Designing a minibinder for a bacterial MOSC domain protein

The target, a bacterial MOSC domain-containing protein: MSTVVSQPAQEHRVVPAWTGVIRHLHITPRAFLPMESFQELTLVAGKGIVGDRYLLGHEQGFYSHKPEEGRQITLFEIETLEALQRDAGIEMLPQEHRRNVTVQGVPLNHLVGRRFWLGGALLEATRLSTPCRHIEEILDKAVFDPMINRAGLNCRILQGGTIRVGDIVREA

The starting binder, 83 residues long: REKAYFEYRVKEVRKLLGVKKKKLTYSELVEYVEKIVAKKGFKLVAMVPAGEADPDEEFMEKLANPSVEFGEDDEFDVLAVRQ

Predicted starting complex, target first:
């Protein structure tokens, strides 16, 4: 008798399994200030990243002090940066997208409402990030339209810890 | 382009422009801060209440709601560029 029963669930998967990697880490202590690059960051569950504007403004912000808002850490696909260069001839650097974590091989748009490991930290994706119209004035680059629906992912931190460039990203 | 980062409290904005109203909407503050930074040779790019992260479109919609007012001690982070 065939052992087909052990295979059907895998054959019905809508999205292939993925494993990604952290390529860049950036924070800044205040809105608009230049993003600074790091090899490792410390994530605090329910709050944000040590030294980052989201954590520093968490208890006092007009918008970001609401725990259920879920913008404690932000992710961006390196593939979007590659697409800007490929499709529009625009170079956008990892620090210029102003998200905290540049990842490779992670299908961020499919993760809303899902939990995943970012190195040893556990995140929950809350919503897609949208670009702000001011980014083009900040960068003097026509990046707004090409980034629509590819501008990153807002997350809350369920379990904190230290994350590092090169850490594995995988679904929980 | 040269970037400048300013911080203003509502009371400071009011004093610099002689505004009598003590509570202001975001749109009113944008107009006034534009005038203030223009006198310094800068164009206003963006501003947010102190303690906030960089804006996105949803945040800007909430901020621009005219029912939301800011009082004397509220402070704003301002990004401007040299004209």
């Amino acid at each position: 008798m065939s052992t087909v029963v052990s295979q059907p669930a895998q054959e019905h998967r809508v999205v292939p399994a993925w494993t990604g990697v952290i390529r860049h880490l950036h924070i800044t202590p205040r809105a608009f200030l230049p993003m600074e690059s790091f090899q490792e960051l410390t994530l605090v569950a329910g709050k944000g990243i040590v030294g980052d504007r989201y954590l520093l403004g968490h208890e006092q912000g007009f918008y970001s002090h609401k725990p259920e808002e879920g913008r404690q850490i932000t992710l961006f696909e390196i593939e979007t940066l590659e697409a800007l260069q490929r499709d529009a001839g625009i170079e956008m650097l990892p620090q210029e997208h102003r998200r905290n974590v540049t990842v490779q091989g992670v299908p961020l748009n499919h993760l809303v409402g899902r939990r995943f490991w970012l190195g040893g930290a556990l995140l929950e994706a809350t919503r897609l990030s949208t670009p702000c119209r001011h980014i083009e004035e900040i960068l003097d680059k026509a990046v707004f339209d090409p980034m629509i629906n590819r501008a990153g992912l807002n997350c809350r931190i369920l379990q904190g810890g230290t994350i590092r460039v090169g850490d594995i990203v995988r679904e929980a | 382009r040269e970037k400048a980062y300013f911080e203003y409290r509502v009371k400071e904005v009011r004093k610099l422009l002689g505004v009598k109203k003590k509570k202001l909407t975001y749109s009113e503050l944008v107009e006034y801060v534009e005038k203030i930074v223009a006198k310094k040779g800068f164009k206003l790019v963006a501003m947010v209440p102190a303690g906030e992260a960089d804006p996105d479109e949803e945040f800007m919609e909430k901020l621009a709601n005219p029912s939301v007012e800011f009082g004397e001690d509220d402070e704003f982070d301002v990004l401007a560029v040299r004209q």

The site on the target is mostly loops. It offers aromatic side chains (Phe32, Phe62, Tyr63), a helical stretch carrying His134, Glu137 and Ile138, and many arginines, including Arg53, Arg71, Arg98, Arg99 and Arg127. All structures and outcomes here are computed, so experiments might tell a different story. Each design makes substitutions in the incumbent, the best binder so far.

1. What does Ala46→Phe do in the binder's second strand? Prediction: the design ranks worse. Alanine sits against the target's Phe32 and His134. The ring keeps both and reaches Glu137 and Ile138, but binder Lys62 loses its salt bridge to target Glu69. The extra bulk may disturb how the binder sits.

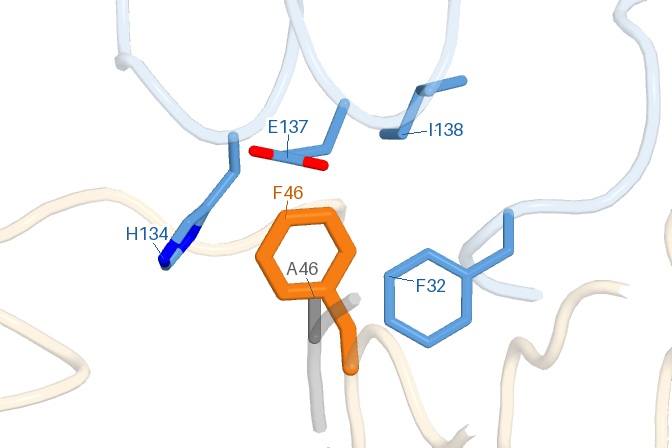
Ala46→Phe beside target Phe32, His134, Glu137 and Ile138, with the old side chain gray, the new one orange and target residues blue. Dashes in these pictures mark polar contacts in a single prediction; the text counts only contacts that most of the models share.

2. How do Tyr5→Gly and Pro55→Val fare together? Prediction: the modelled interaction gets weaker. Tyr5, in the first strand, lies against target Phe32 and Leu33, and the loop residue Pro55 also touches Phe32. Glycine makes no lasting contact, valine only grazes target residues 132–134, and the binder shifts. Uncovering Phe32 may be the cost, though neither substitution can be blamed alone.

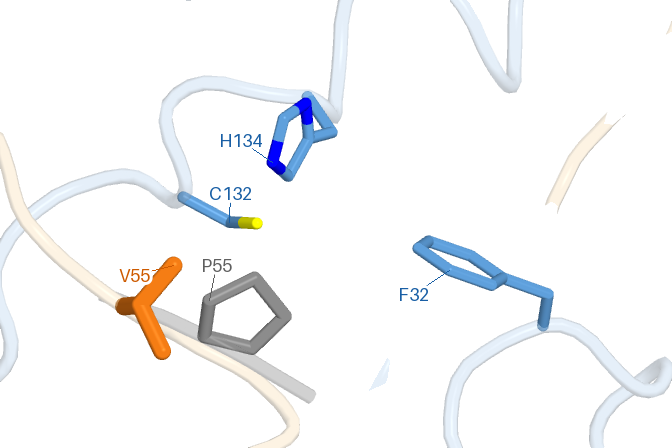
Pro55→Val with target Phe32, Cys132 and His134.

3. What about Lys43→His in the second strand? Prediction: the substitution is neutral. Lysine's salt bridge to target Glu137 disappears and histidine finds no stable partner, suggesting that this charge pair contributes little.

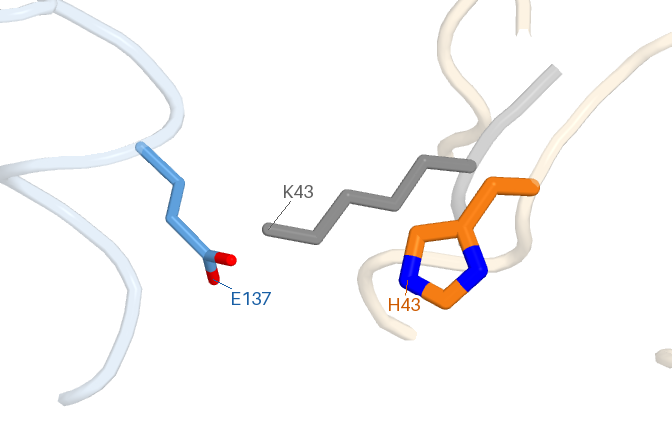
Lys43→His with target Glu137.

4. Does Val45→Ile, on the same strand, matter? Prediction: the ranking is essentially unchanged. Both branched side chains rest against target Glu137, and the additional carbon brings no evident gain.

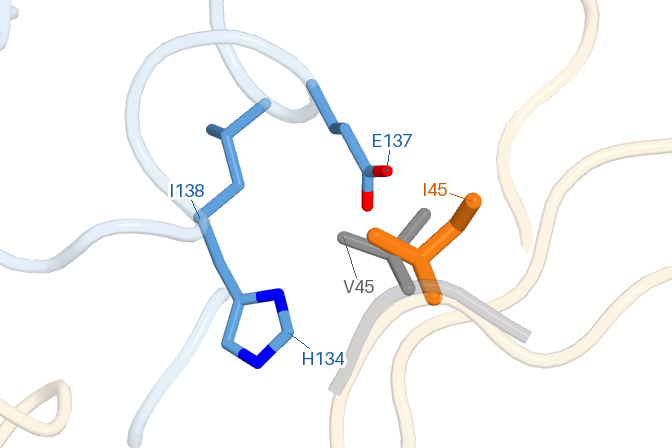
Val45→Ile with target His134, Glu137 and Ile138.

5. What happens with Lys43→Phe plus Pro49→Leu? Prediction: the design is far inferior by the score. In the incumbent, these second-strand residues pair with target Glu137 and brush target Phe62, respectively. The new binder cannot be placed reliably, so its contacts explain nothing. Since design 3 tolerates losing the salt bridge, that loss alone is an unlikely cause.

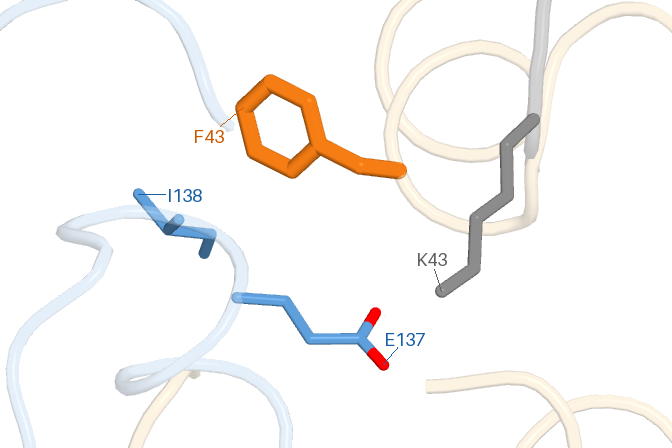
Lys43→Phe near target Glu137 and Ile138, with the variant laid onto the earlier design's pose.

6. How does Glu57→Asp fare in the third helix? Prediction: it ranks about level with the incumbent. Glutamate skims target Thr130, Pro131 and Arg133. The shorter aspartate forms a salt bridge with Arg133, to no apparent benefit.

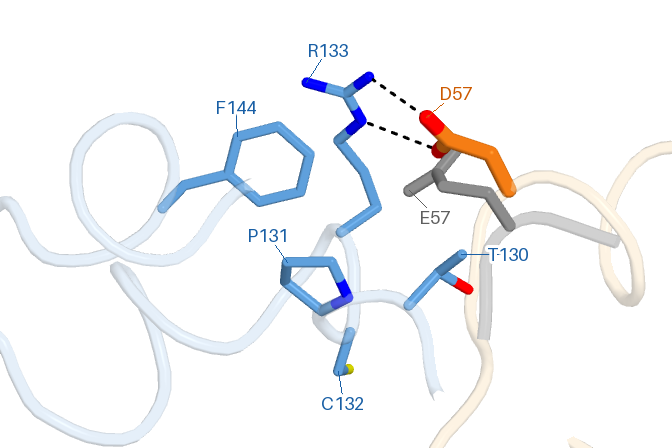
Dropping one carbon, Glu57→Asp is shown with target Thr130, Pro131, Cys132, Arg133 and Phe144.

7. What follows from Glu7→Arg in the first strand? Prediction: the design ranks better and becomes the incumbent. A salt bridge with target Arg30 gives way to two positive charges close together. That would ordinarily be unfavorable, and the contacts do not explain the gain.

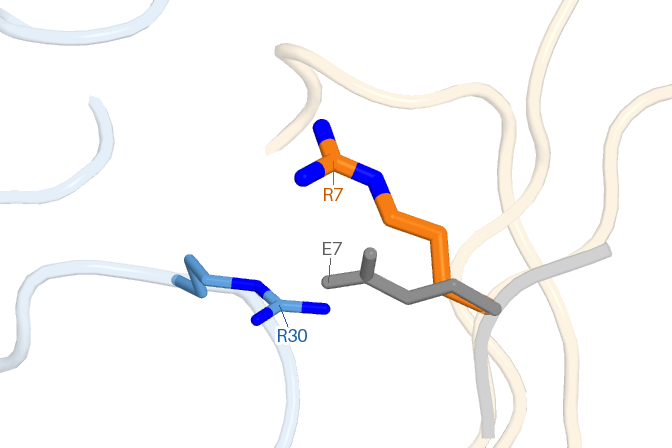
Glu7→Arg with target Arg30.

8. What do Glu52→His and Asp56→Met do to the loop before the third helix? Prediction: the pair is deleterious. Glu52 hydrogen-bonds to the backbone of target Phe62, Tyr63 and Ser64, while Asp56 forms salt bridges with target Arg71 and Arg127. Histidine makes only glancing contacts, and methionine simply leans on Arg71. Losing either carboxylate could account for the decline.

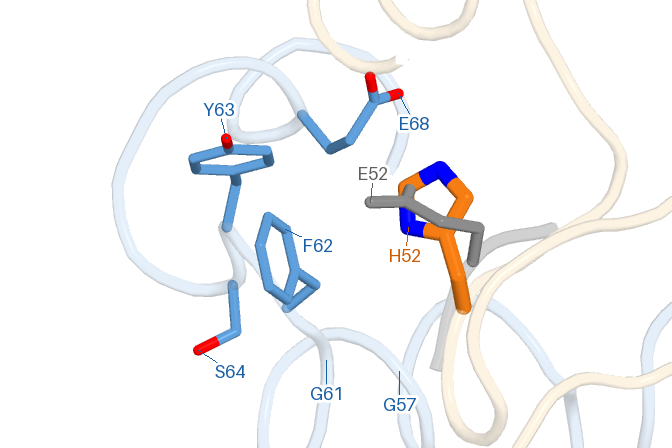
Glu52→His with target Gly57, Gly61, Phe62, Tyr63, Ser64 and Glu68.

9. And Pro55→Asp, in the same loop? Prediction: the modelled interaction gets stronger, and this design takes over as incumbent. Proline's contact with target Phe32 is exchanged for salt bridges to Arg53, Arg71 and Arg99 and a hydrogen bond to Tyr54. Binder Asp54 now nestles against Phe32 instead. The arginine cluster seems to welcome a negative charge, which the valine in design 2 could not supply.

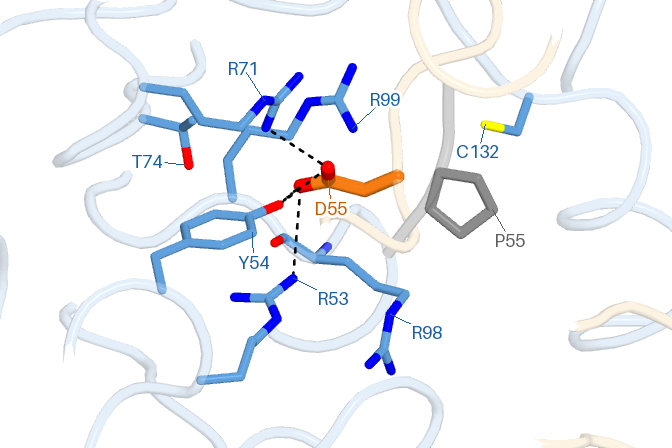
Pro55→Asp with target Arg53, Tyr54, Arg71, Arg98 and Arg99, the old binder laid onto the new pose.

10. What does Met60→Leu do in the third helix? Prediction: the design is inferior by the score. Either side chain makes only light contact with target Cys132 and His134. Elsewhere, binder Glu52 loses its close fit against target Gly61 and Phe62, so the branched leucine may act indirectly.

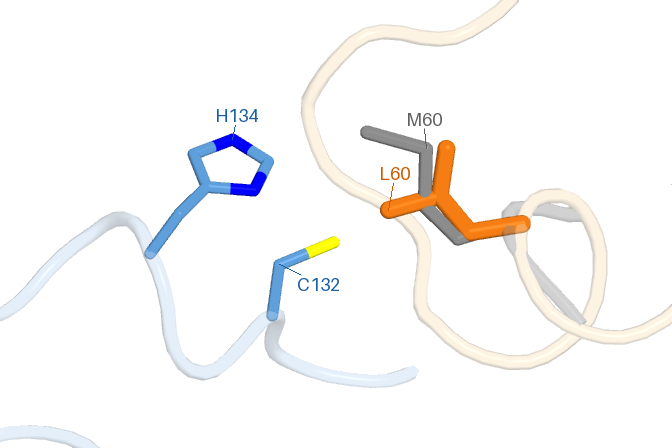
Met60→Leu with target Cys132 and His134.

11. How is Asp54→Glu received in the loop? Prediction: it ranks worse. Like aspartate, glutamate forms salt bridges with target Arg53 and Arg98 and hydrogen-bonds to the Phe32 backbone. However, the backbone bond to target His134 goes, and binder Asp55 loses its links to target Arg53 and Tyr54. The longer side chain probably unsettles its neighbor.

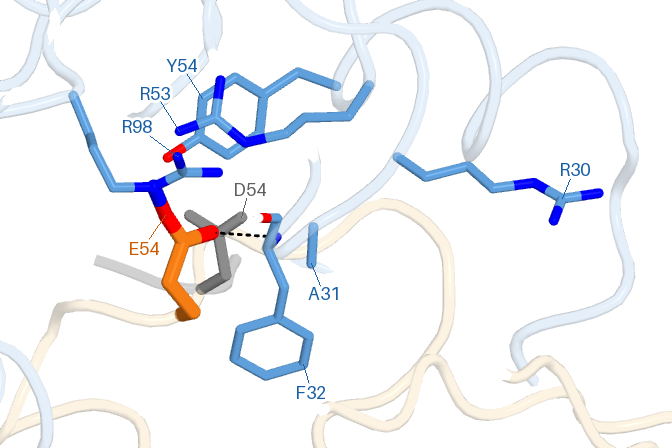
Asp54→Glu with target Arg30, Ala31, Phe32, Arg53, Tyr54 and Arg98.

12. What comes of Tyr26→Phe with Phe59→Ile? Prediction: the combination is beneficial, and both substitutions enter the incumbent. Position 26, in the second helix, has no persistent target contact either way. In the third helix, Ile59 keeps phenylalanine's contact with target Tyr63 and adds target Glu69, while binder Glu52 and Ala53 gain contacts with target Ser64. A better fit at 59 is plausible, but an effect of 26 on the fold cannot be excluded.

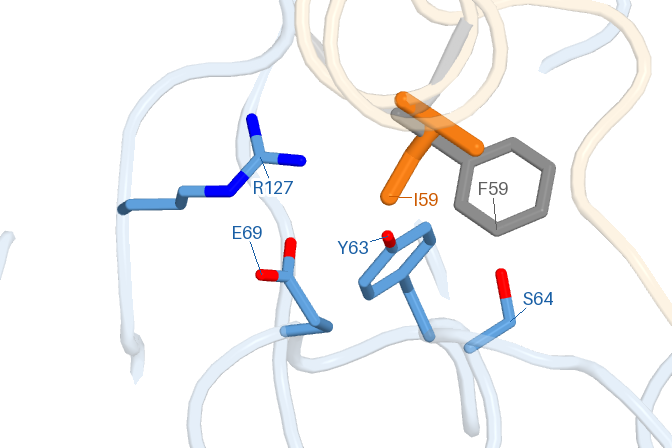
Phe59→Ile with target Tyr63, Ser64, Glu69 and Arg127.

13. What does Glu58→Lys do in the third helix? Prediction: the modelled interaction gets much weaker. Glutamate forms a salt bridge with target Arg127, and its backbone hydrogen-bonds to Thr130. Lysine still touches Arg127 but loses both bonds, and the binder moves. Charge repulsion is a likely cause.

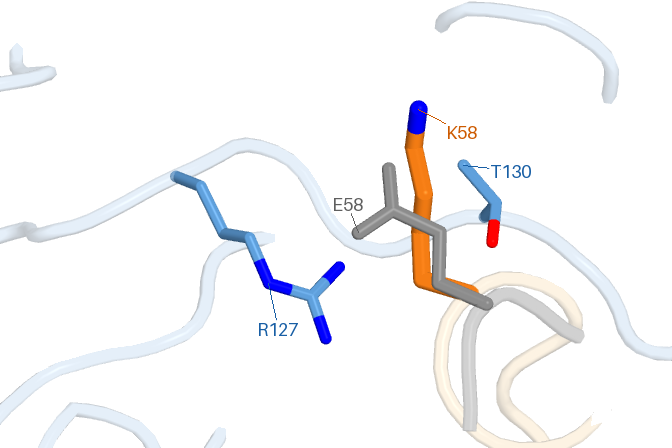
Glu58→Lys with target Arg127 and Thr130.

14. What about Asp56→Gly in the loop? Prediction: the design ranks far worse. Aspartate pairs with target Arg71 and Arg127 and hydrogen-bonds to Thr130 and Asn154. Glycine just grazes Thr130, the binder shifts, and its Glu52 lets go of target Ser64. Together with design 8, this suggests that the carboxylate anchors the loop, although glycine's flexibility may add to the damage.

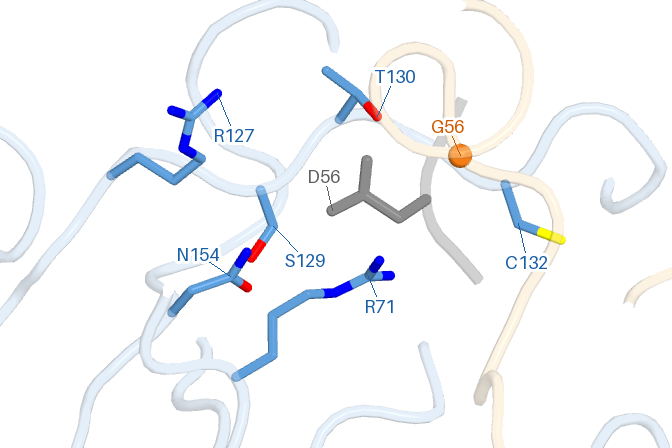
Asp56→Gly with target Arg71, Arg127, Ser129, Thr130, Cys132 and Asn154.

15. How does Phe70→Gln fare in the loop after the third helix? Prediction: it is strongly deleterious. Ring contact with target Phe62 is traded for a hydrogen bond to Tyr63, and binder Pro49 and Glu52 also lose contacts with Phe62. A polar amide appears to be a poor replacement for hydrophobic surface here.

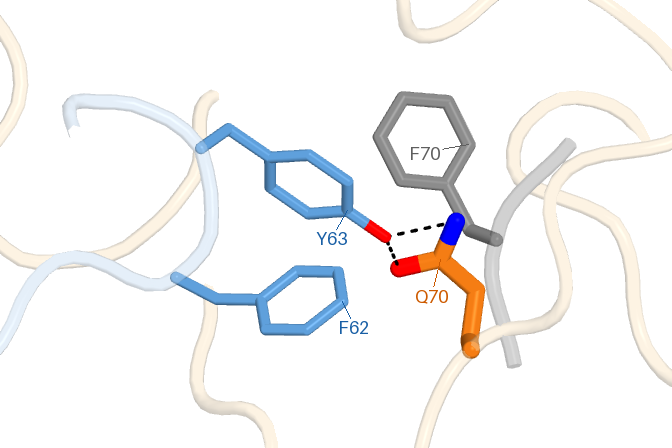
Phe70→Gln with target Phe62 and Tyr63.

16. And Glu69→Met, next door on the binder? Prediction: the effect is neutral. Both side chains come only marginally into contact with target Phe62, which may be why removing the charge matters little.

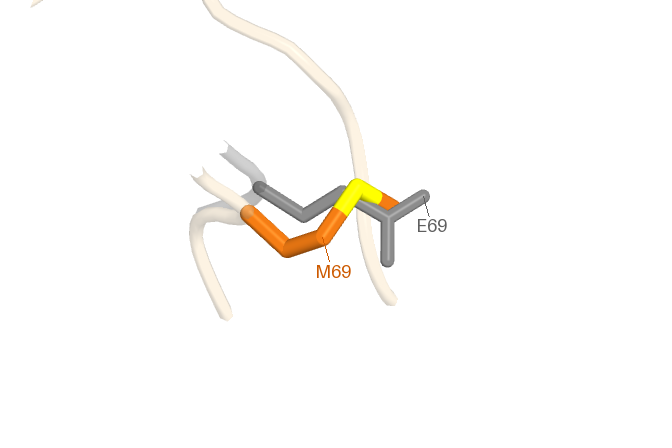
Glu69→Met, with no target residue close enough to be drawn.

The best binder overall is design 12, which carries Glu7→Arg, Tyr26→Phe, Pro55→Asp and Phe59→Ile. It ranks far better than the start, and its interface is predicted with confidence.

Its sequence: REKAYFRYRVKEVRKLLGVKKKKLTFSELVEYVEKIVAKKGFKLVAMVPAGEADDDEEIMEKLANPSVEFGEDDEFDVLAVRQ

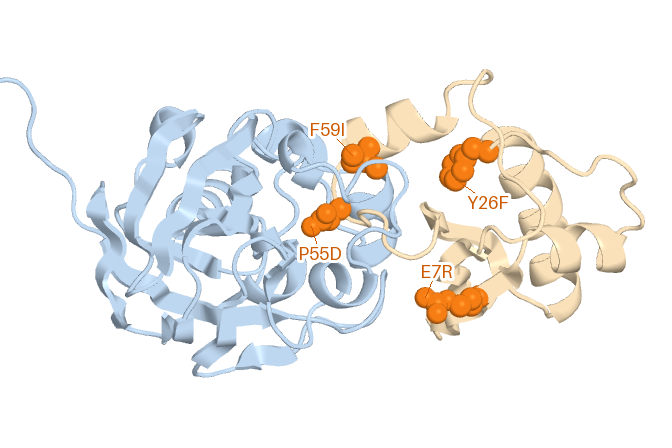
The final complex, with the target pale blue, the binder pale orange and side chains that differ from the start as orange spheres.

What does this target want? The predictions favor, above all, an acidic stretch facing its arginines: binder Asp54, Asp55, Asp56 and Glu58, with Glu52 hydrogen-bonding to the backbone of target residues 62–64. Length matters as well as charge, since aspartate outranks glutamate at 54.

Around that stretch, the predictions favor hydrophobic cover for the target's aromatic rings. Binder Tyr5, a small Ala46, Val48 and Leu79 meet target Phe32, Phe70 meets target Phe62, and Ile59 meets target Tyr63, though Ile59 is tested only alongside Phe26. Arginine is preferred to glutamate at binder position 7, for reasons that remain unclear, and conservative changes at 45 and 57, histidine at 43 and methionine at 69 make little difference.

The changes to avoid, by these predictions, are a positive charge at binder position 58, loss of the carboxylate at 56, a polar amide at 70, a bulky ring at 46, leucine at 60, and Phe43 combined with Leu49.